A nanobody against a VOC domain-containing protein

The starting design is a 120-residue nanobody that lays its CDR3 across the strands of its target, a VOC domain-containing protein, while CDR1 and CDR2 meet neighbouring loops. All structures and outcomes here are computed, and none of the binders was made or measured.

Target sequence: MKILQTLSRLYVNDLTSALEFHEELLGSPAAMRFKIPQIGLELAQIENILLIAGSDEALKPFRSTQATFLVDSLDEFKAYLEEKGAEILRGPNKVPTGKNMTVKHPDGSIVEYVEHSNRPENKK

Starting nanobody: QVQLQESGGGLVQAGGSLRLSCAASGSTYGILATGWYRQAPGKQRELLASILNTGYTRYADSVKDRFTISRDNAKNTVYLQINSLKPEDTAVYYCNSLVQIGFLKYKDYWGQGTQVTVSS

A model of the two together, with the target as the first chain:
């Protein structure tokens, strides 16, 4: 049971200006950037930062989630987290290349957990 | 994978209304949102409305006072009510499902389209 990467979720109103600021701050270009018009969001990842951009209204359904943890085994984390009194808010959702869930920890923090089942490192 | 079939298009007089239907079949897991687009001849396809798996709805400013998106989960069907139709609403209307296929990876699935023609 291993956390492979932690991502800070930063919610902003304009992706272009946020990218310029964060790329300069971190000294690294964004690894990826794309638009999801159906949910009114644009996303970019820079190292361990996930920038999530949209209007305040578009962000509202997503803003409560504070971090994203990439993990080796979602099922092991689910069992552990439930034993510790965490609440599964959403999922597990199976997707073609893995699965994800959103968890409210006992301290009230909300984190998305993501497993990439088709990554060689993730399969051990 | 999800398969989408639109229906409910046709010829209608200006000021009229139609209800478009988008029936989903096949695998529906991973669907984040279902949306309606339209494409008039010589123009780019434009997003009109979407409904998220949570029930949250979004509308393009150009249509938010005339169009309403809704969902019937029992029928796996998403509807677009289009009211006060104008000749400029003439287009092929497409249903779209946005599917999350992995972390930060998404794929669009499209129906075949339904023609809406508004006569003056």
């Amino acid at each position: 049971m291993k956390i492979l990467q932690t991502l800070s979720r930063l919610y902003v109103n304009d992706l272009t200006s946020a990218l310029e600021f964060h790329e300069e701050l971190l000294g690294s270009p964004a690894a990826m950037r794309f638009k999801i018009p159906q949910i009114g969001l644009e996303l970019a990842q820079i190292e361990n930062i996930l920038l999530i951009a949209g209007s305040d209204e578009a962000l509202k359904p997503f803003r409560s989630t504070q971090a994203t943890f990439l993990v080796d085994s979602l099922d092991e984390f689910k069992a552990y987290l439930e034993e510790k009194g965490a609440e599964i808010l959403r999922g597990p959702n199976k997707v073609p290349t893995g699965k994800n869930m959103t968890v409210k920890h006992p301290d009230g923090s909300i984190v998305e957990y993501v497993e990439h089942s088709n990554r060689p490192e993730n399969k051990k | 994978q999800v398969q989408l079939q639109e229906s409910g298009g046709g010829l209608v007089q200006a000021g009229g209304s139609l209800r478009l239907s988008c029936a989903a079949s096949g695998s529906t897991y991973g669907i984040l949102a279902t949306g309606w687009y339209r494409q008039a001849p010589g123009k780019q396809r434009e997003l009109l409305a979407s409904i998220l798996n949570t029930g949250y709805t979004r509308y393009a400013d150009s249509v938010k006072d005339r169009f309403t998106i809704s969902r019937d989960n029992a029928k796996n069907t998403v509807y677009l009510q289009i009211n006060s139709l104008k000749p400029e609403d003439t287009a092929v209307y497409y249903c779209n499902s946005l599917v999350q296929i992995g972390f930060l990876k998404y794929k669009d699935y499209w129906g075949q389209g339904t023609q809406v023609t508004v006569s003056s």

Numbering runs sequentially along each chain and follows no antibody scheme. The binder's Phe103, Leu104 and Tyr106 cover a largely hydrophobic strand surface. Its Ser50, Asn96 and Asp108 hydrogen-bond with target loop residue Gln38, and its Leu52 rests against target Ile39 and Phe62. Each mutant is built on and compared with the reference, the best design so far.

With p.Leu104Ala, predicted affinity falls. The CDR3 leucine lies against target Met32, Phe34 and Leu50, and alanine is probably too short to cover them. The mutant cannot be placed reliably, so its own contacts are unknown.

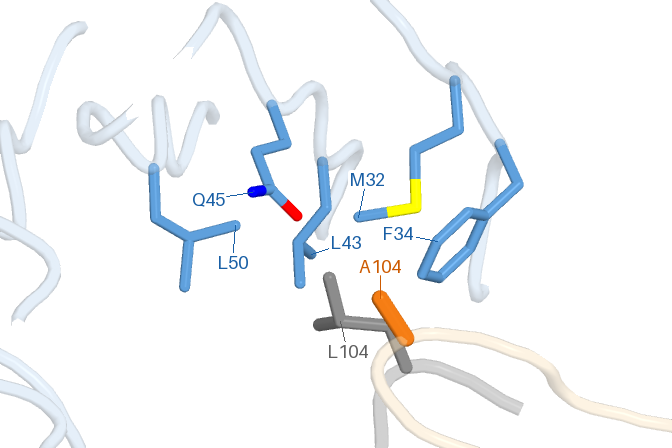
The p.Leu104Ala site, with the old side chain gray, the new one orange and target residues, including Met32, Phe34 and Leu50, blue. Here and below, any dashes link polar atoms that lie close in one sampled model; only those that persist from model to model count as bonds in the text.

The edit p.Tyr106Trp leaves predicted affinity about level and is not kept. The larger CDR3 ring retains target Phe34 and Ile36 and also reaches Leu43, but the extra hydrophobic contact brings no evident benefit.

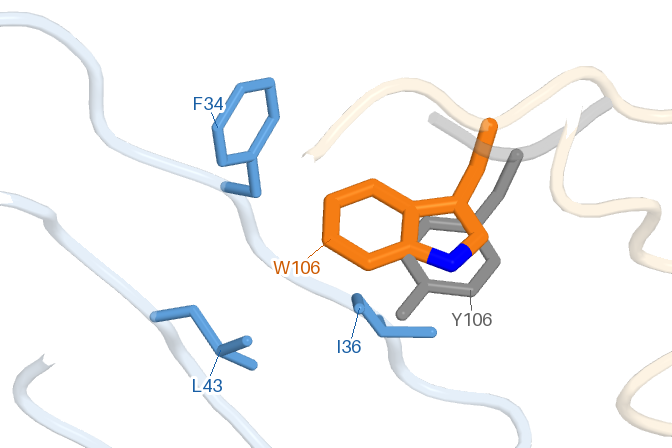
The edit p.Tyr106Trp beside target Phe34, Ile36 and Leu43.

The p.Asp108His mutant is expected to be a weaker binder. The CDR3 aspartate hydrogen-bonds to target Gln38, and a bulkier, mostly neutral imidazole may replace that carboxylate poorly. No dependable model of the complex is available to confirm this.

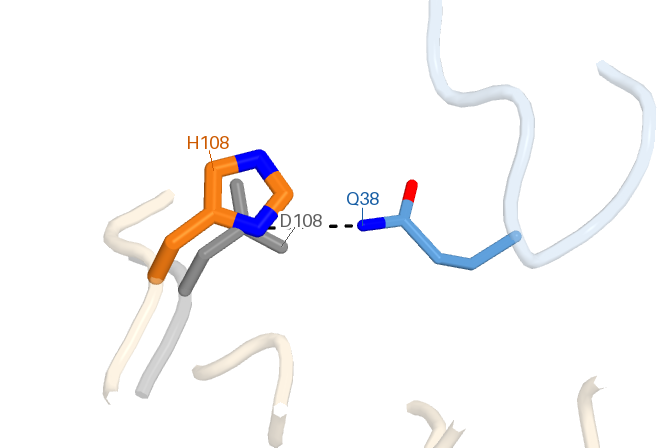
The edit p.Asp108His with target Gln38.

With p.Gly30Asn in CDR1, the modelled interface improves, and this mutant becomes the reference. Glycine only grazes target Lys94 and Val95, whereas asparagine hydrogen-bonds to the Lys94 backbone, plausibly securing CDR1 against that loop.

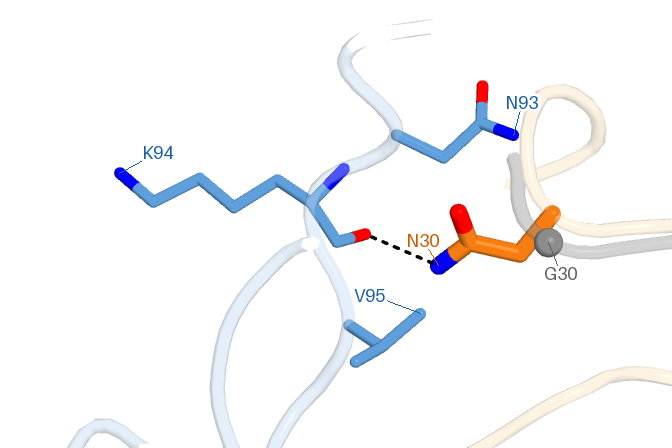
The edit p.Gly30Asn near target Asn93, Lys94 and Val95.

When p.Asn30Phe and p.Tyr56His come together, predicted affinity rises, and both are carried forward. Binder Phe30 leans on target Asn93 and forms a main-chain hydrogen bond with Lys94, while binder Tyr29 gains target Val95 and Pro96. In CDR2, His56 stays against target Pro61 but lacks tyrosine's bond to the Glu57 backbone. A closer CDR1 fit may be responsible, though neither edit is isolated.

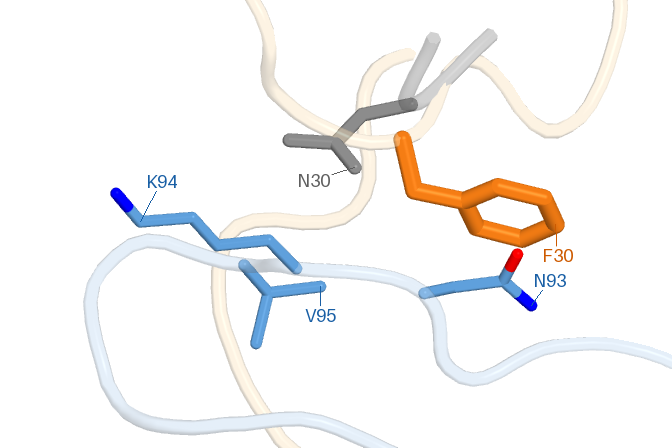
The edit p.Asn30Phe alongside target Asn93, Lys94 and Val95.

Adding p.Phe30Val and p.Gln100Glu gives what is expected to be a stronger binder, the new reference. Val30 keeps the contact with target Asn93 without the main-chain bond to Lys94. Binder Glu100, in CDR3, still meets target Val95, but loses a hydrogen bond to target Asn100 and sits near the negative charge of target Glu112. These contacts do not explain the gain.

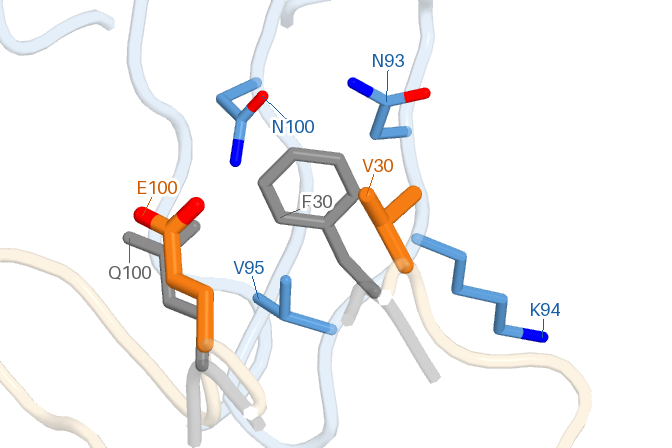
The edits p.Gln100Glu and p.Phe30Val with target Asn93, Lys94, Val95 and Asn100.

With p.Leu104Tyr and p.Asp108Ala, the modelled interface deteriorates sharply. Tyr104 trades target Met32 for Leu43 and hydrogen-bonds to Arg9 and Glu112, while Ala108 cannot keep aspartate's bond to target Gln38. Binder Leu32 and Leu47 also lose target Ile39 and Pro37, respectively. A looser hold on that loop may outweigh the new bonds, but either edit could be the cause.

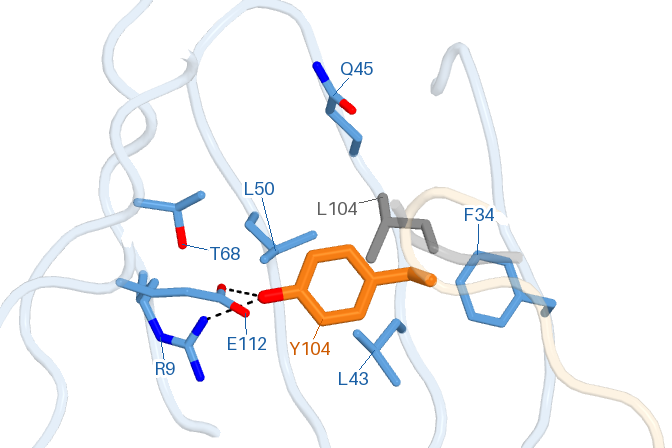
The edit p.Leu104Tyr among target Arg9, Phe34, Leu43, Leu50 and Glu112.

After p.Leu52Ser, predicted affinity falls. The CDR2 leucine spans target Ile39 and Phe62, but serine merely brushes Ile39. A small polar side chain apparently leaves this hydrophobic patch poorly covered.

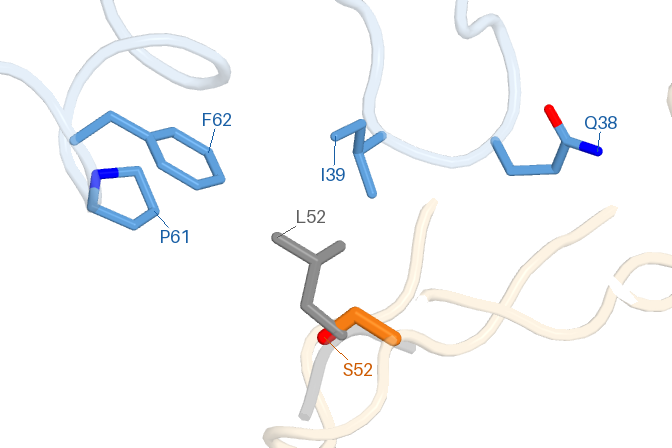
The edit p.Leu52Ser facing target Ile39 and Phe62.

The edit p.Phe103Tyr is expected to make a weaker binder. The ring keeps target Leu7, Leu70, Val114 and His116, loses Thr68 and gains a hydrogen bond to Gln45. That bond may not repay the cost of fitting a hydroxyl into a mostly nonpolar site and stripping away its water.

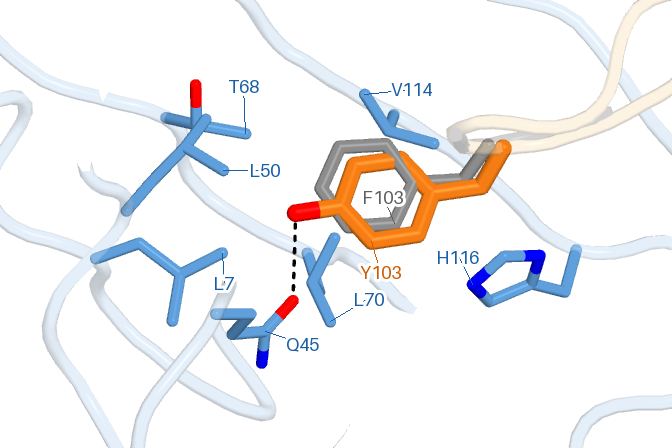
The edit p.Phe103Tyr amid target Leu7, Gln45, Thr68, Leu70, Val114 and His116.

With p.Leu104Thr, the modelled interface is about as good as before, and the reference stands. Threonine holds target Met32 and Phe34 but not Leu50, and binder Phe103 loses target His116. Set beside the alanine result, this suggests that position 104 needs some bulk, though not all of leucine's.

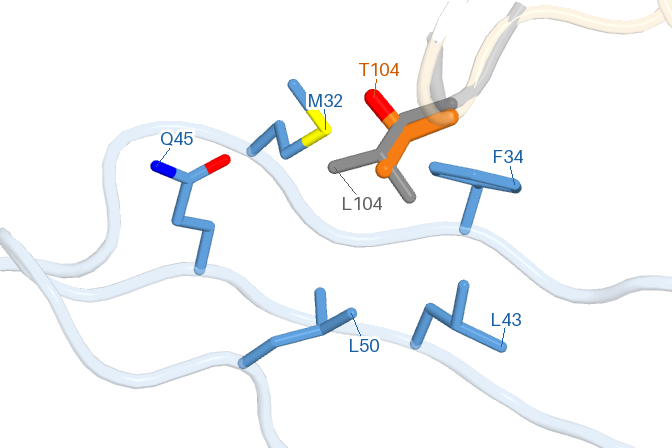
The edit p.Leu104Thr next to target Met32, Phe34 and Leu50.

For p.Arg58Lys with p.Leu98Ile, predicted affinity falls steeply. In the reference, Arg58 of CDR2 lies along target Ile39 and Gly40, and Leu98 of CDR3 meets target Ile36 and Gln38. Both edits are chemically conservative, yet both alter side chains around the same target loop. The mutant's placement is too uncertain to show what is lost.

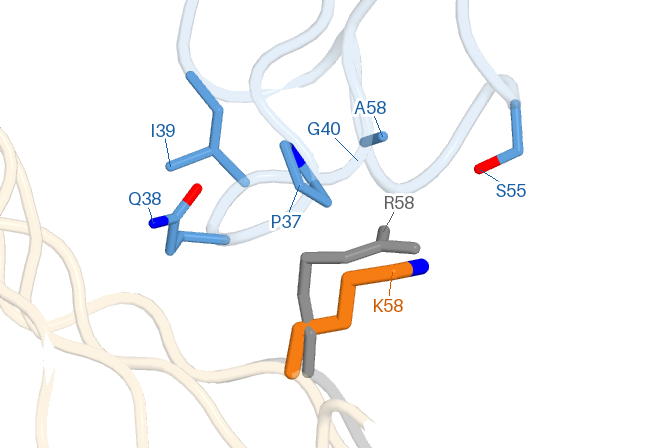
The edit p.Arg58Lys by target Pro37, Gln38, Ile39 and Gly40.

The mutant carrying p.His56Arg and p.Leu104Val is expected to be a much weaker binder. Arg56 keeps target Pro61 and adds a salt bridge to Glu57 and a hydrogen bond to its backbone. Val104 retains target Met32 and Leu50 but exchanges Phe34 for Leu43. Losing Phe34 may matter, and an exposed salt bridge often contributes little, but the effects cannot be separated.

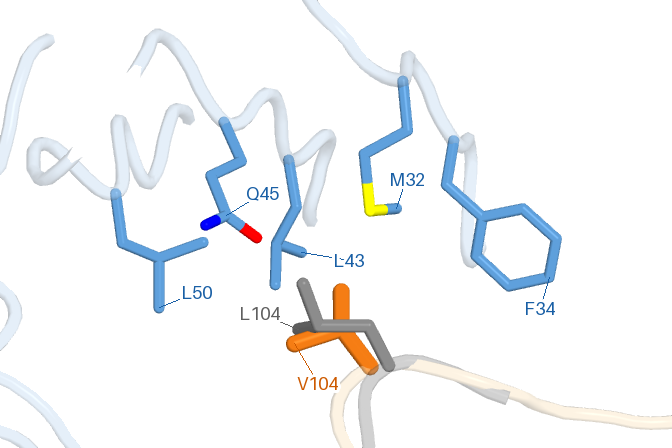
The edit p.Leu104Val with target Met32, Phe34, Leu43 and Leu50.

Under p.His56Ser and p.Leu98Ile, the modelled interface deteriorates. Ser56 gives up target Pro61 and finds no lasting partner, while Ile98 preserves leucine's contacts with target Ile36 and Gln38. This points toward the missing ring at position 56, although isoleucine, also present in an earlier unfavourable pair, may contribute.

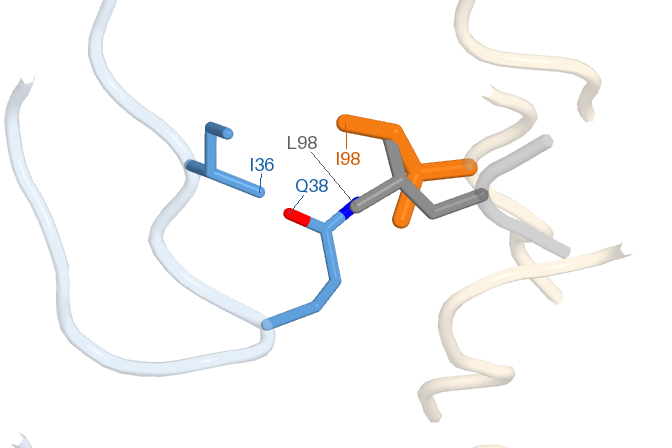
The edit p.Leu98Ile beside target Ile36 and Gln38.

When p.Val30Ser is paired with p.His56Tyr, predicted affinity falls. The restored tyrosine touches target Pro61 as histidine does, but Ser30 lets go of target Asn93 and binder Tyr29 loses target Pro96. Poorer seating of CDR1 is a plausible reason, though the serine is not tried alone.

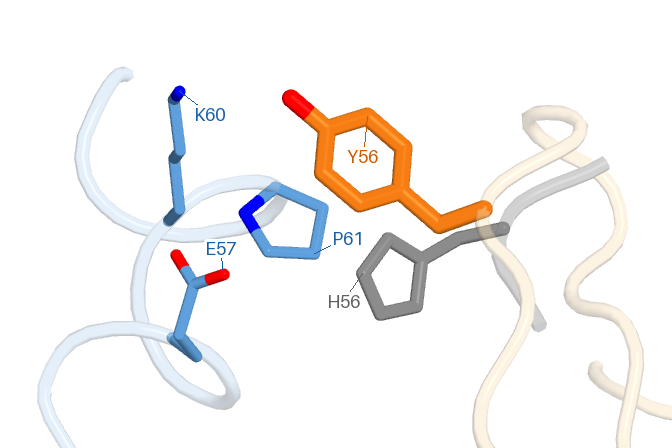
The edit p.His56Tyr near target Glu57, Lys60 and Pro61.

Together, p.Leu52Trp and p.Glu100Ile are expected to give a far weaker binder. Trp52 keeps target Ile39 and Phe62, adds Pro61 and hydrogen-bonds to the Gln38 backbone. Ile100 stays on target Val95 and removes the like-charge pairing with Glu112. These changes look favourable and leave the result unexplained.

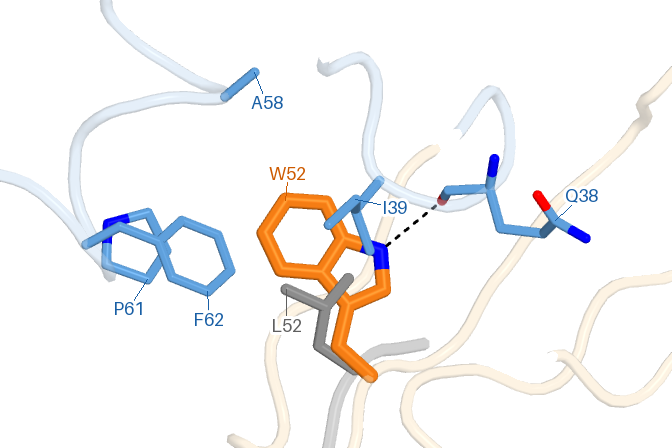
The edit p.Leu52Trp among target Gln38, Ile39, Pro61 and Phe62.

With p.Gly102Arg and p.Phe103Ser in CDR3, the modelled interface deteriorates greatly. Glycine skims target Val95 and Thr97, while Arg102 lies against Thr97 and His116. Ser103 hydrogen-bonds to target Glu112 but keeps only Val114 of the ring's partners, and binder Leu104 and Tyr106 both leave target Phe34. Removing the aromatic anchor probably hurts, and replacing a flexible glycine may also reshape the loop.

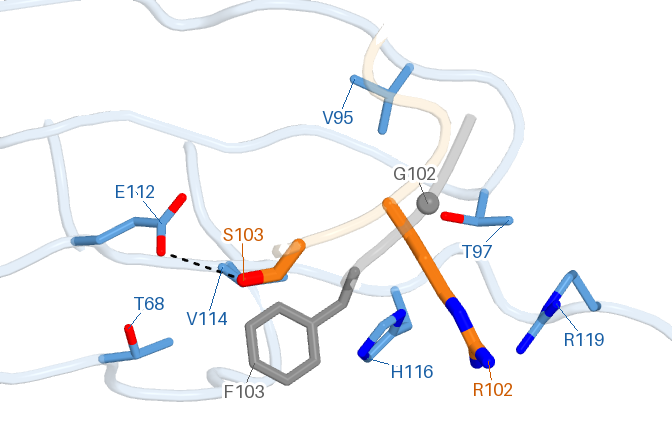
The edits p.Phe103Ser and p.Gly102Arg with target Thr97, Glu112, Val114 and His116.

With p.Tyr106Gln, predicted affinity rises, and the edit joins the reference. Glutamine keeps target Ile36 and releases Phe34. Elsewhere, binder Glu100 gains a hydrogen bond to target Asn100, while binder Ile101 loses its backbone bonding to target Thr97. A ring at 106 appears dispensable, but the reason for the gain is unclear, since the Asn100 bond also forms in several mutants predicted to be weaker.

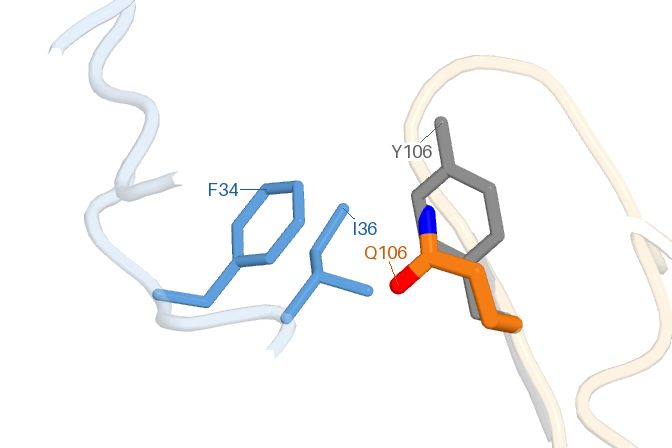
The edit p.Tyr106Gln beside target Phe34 and Ile36.

This mutant is the best design overall. It differs from the start by p.Gly30Val, p.Tyr56His, p.Gln100Glu and p.Tyr106Gln, its interface is modelled with confidence, and it is expected to be a much stronger binder than the starting nanobody.

Final nanobody: QVQLQESGGGLVQAGGSLRLSCAASGSTYVILATGWYRQAPGKQRELLASILNTGHTRYADSVKDRFTISRDNAKNTVYLQINSLKPEDTAVYYCNSLVEIGFLKQKDYWGQGTQVTVSS

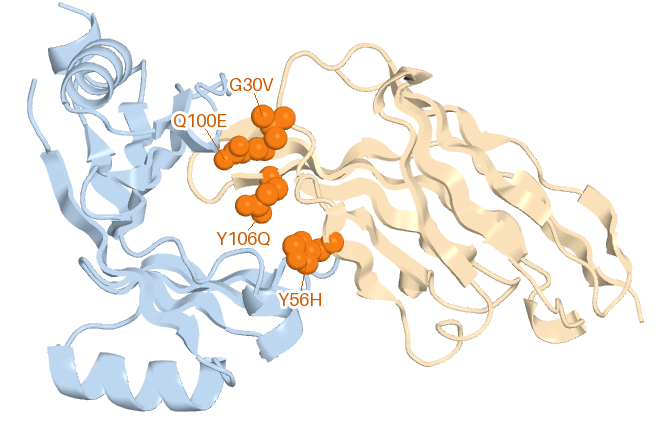
The final complex, with the target pale blue, the binder pale orange and the side chains that differ from the start as orange spheres.

Against this target, the predictions favour a hydrophobic CDR3 anchor on the strands. Binder position 103 does best with phenylalanine against target Leu7, Leu70 and Val114. Position 104 needs enough bulk to cover target Met32 and Phe34, which leucine or threonine supplies, and at 106 glutamine is preferred to either aromatic tried. Around the target's Gln38 loop, the models favour keeping binder Asp108 for hydrogen bonding and Leu52 for nonpolar contact. Binder Arg58 and Leu98 are also best left in place, though that evidence comes from paired edits. The same caution applies to the binder's Glu100, its Val30 against target Asn93 and its His56 against target Pro61.

The predictions disfavour alanine at 104, serine at 52, tyrosine at 103 and histidine at 108. They also give little reason to trade existing hydrophobic contacts for new hydrogen bonds or salt bridges, which repeatedly appear in mutants whose predicted affinity falls.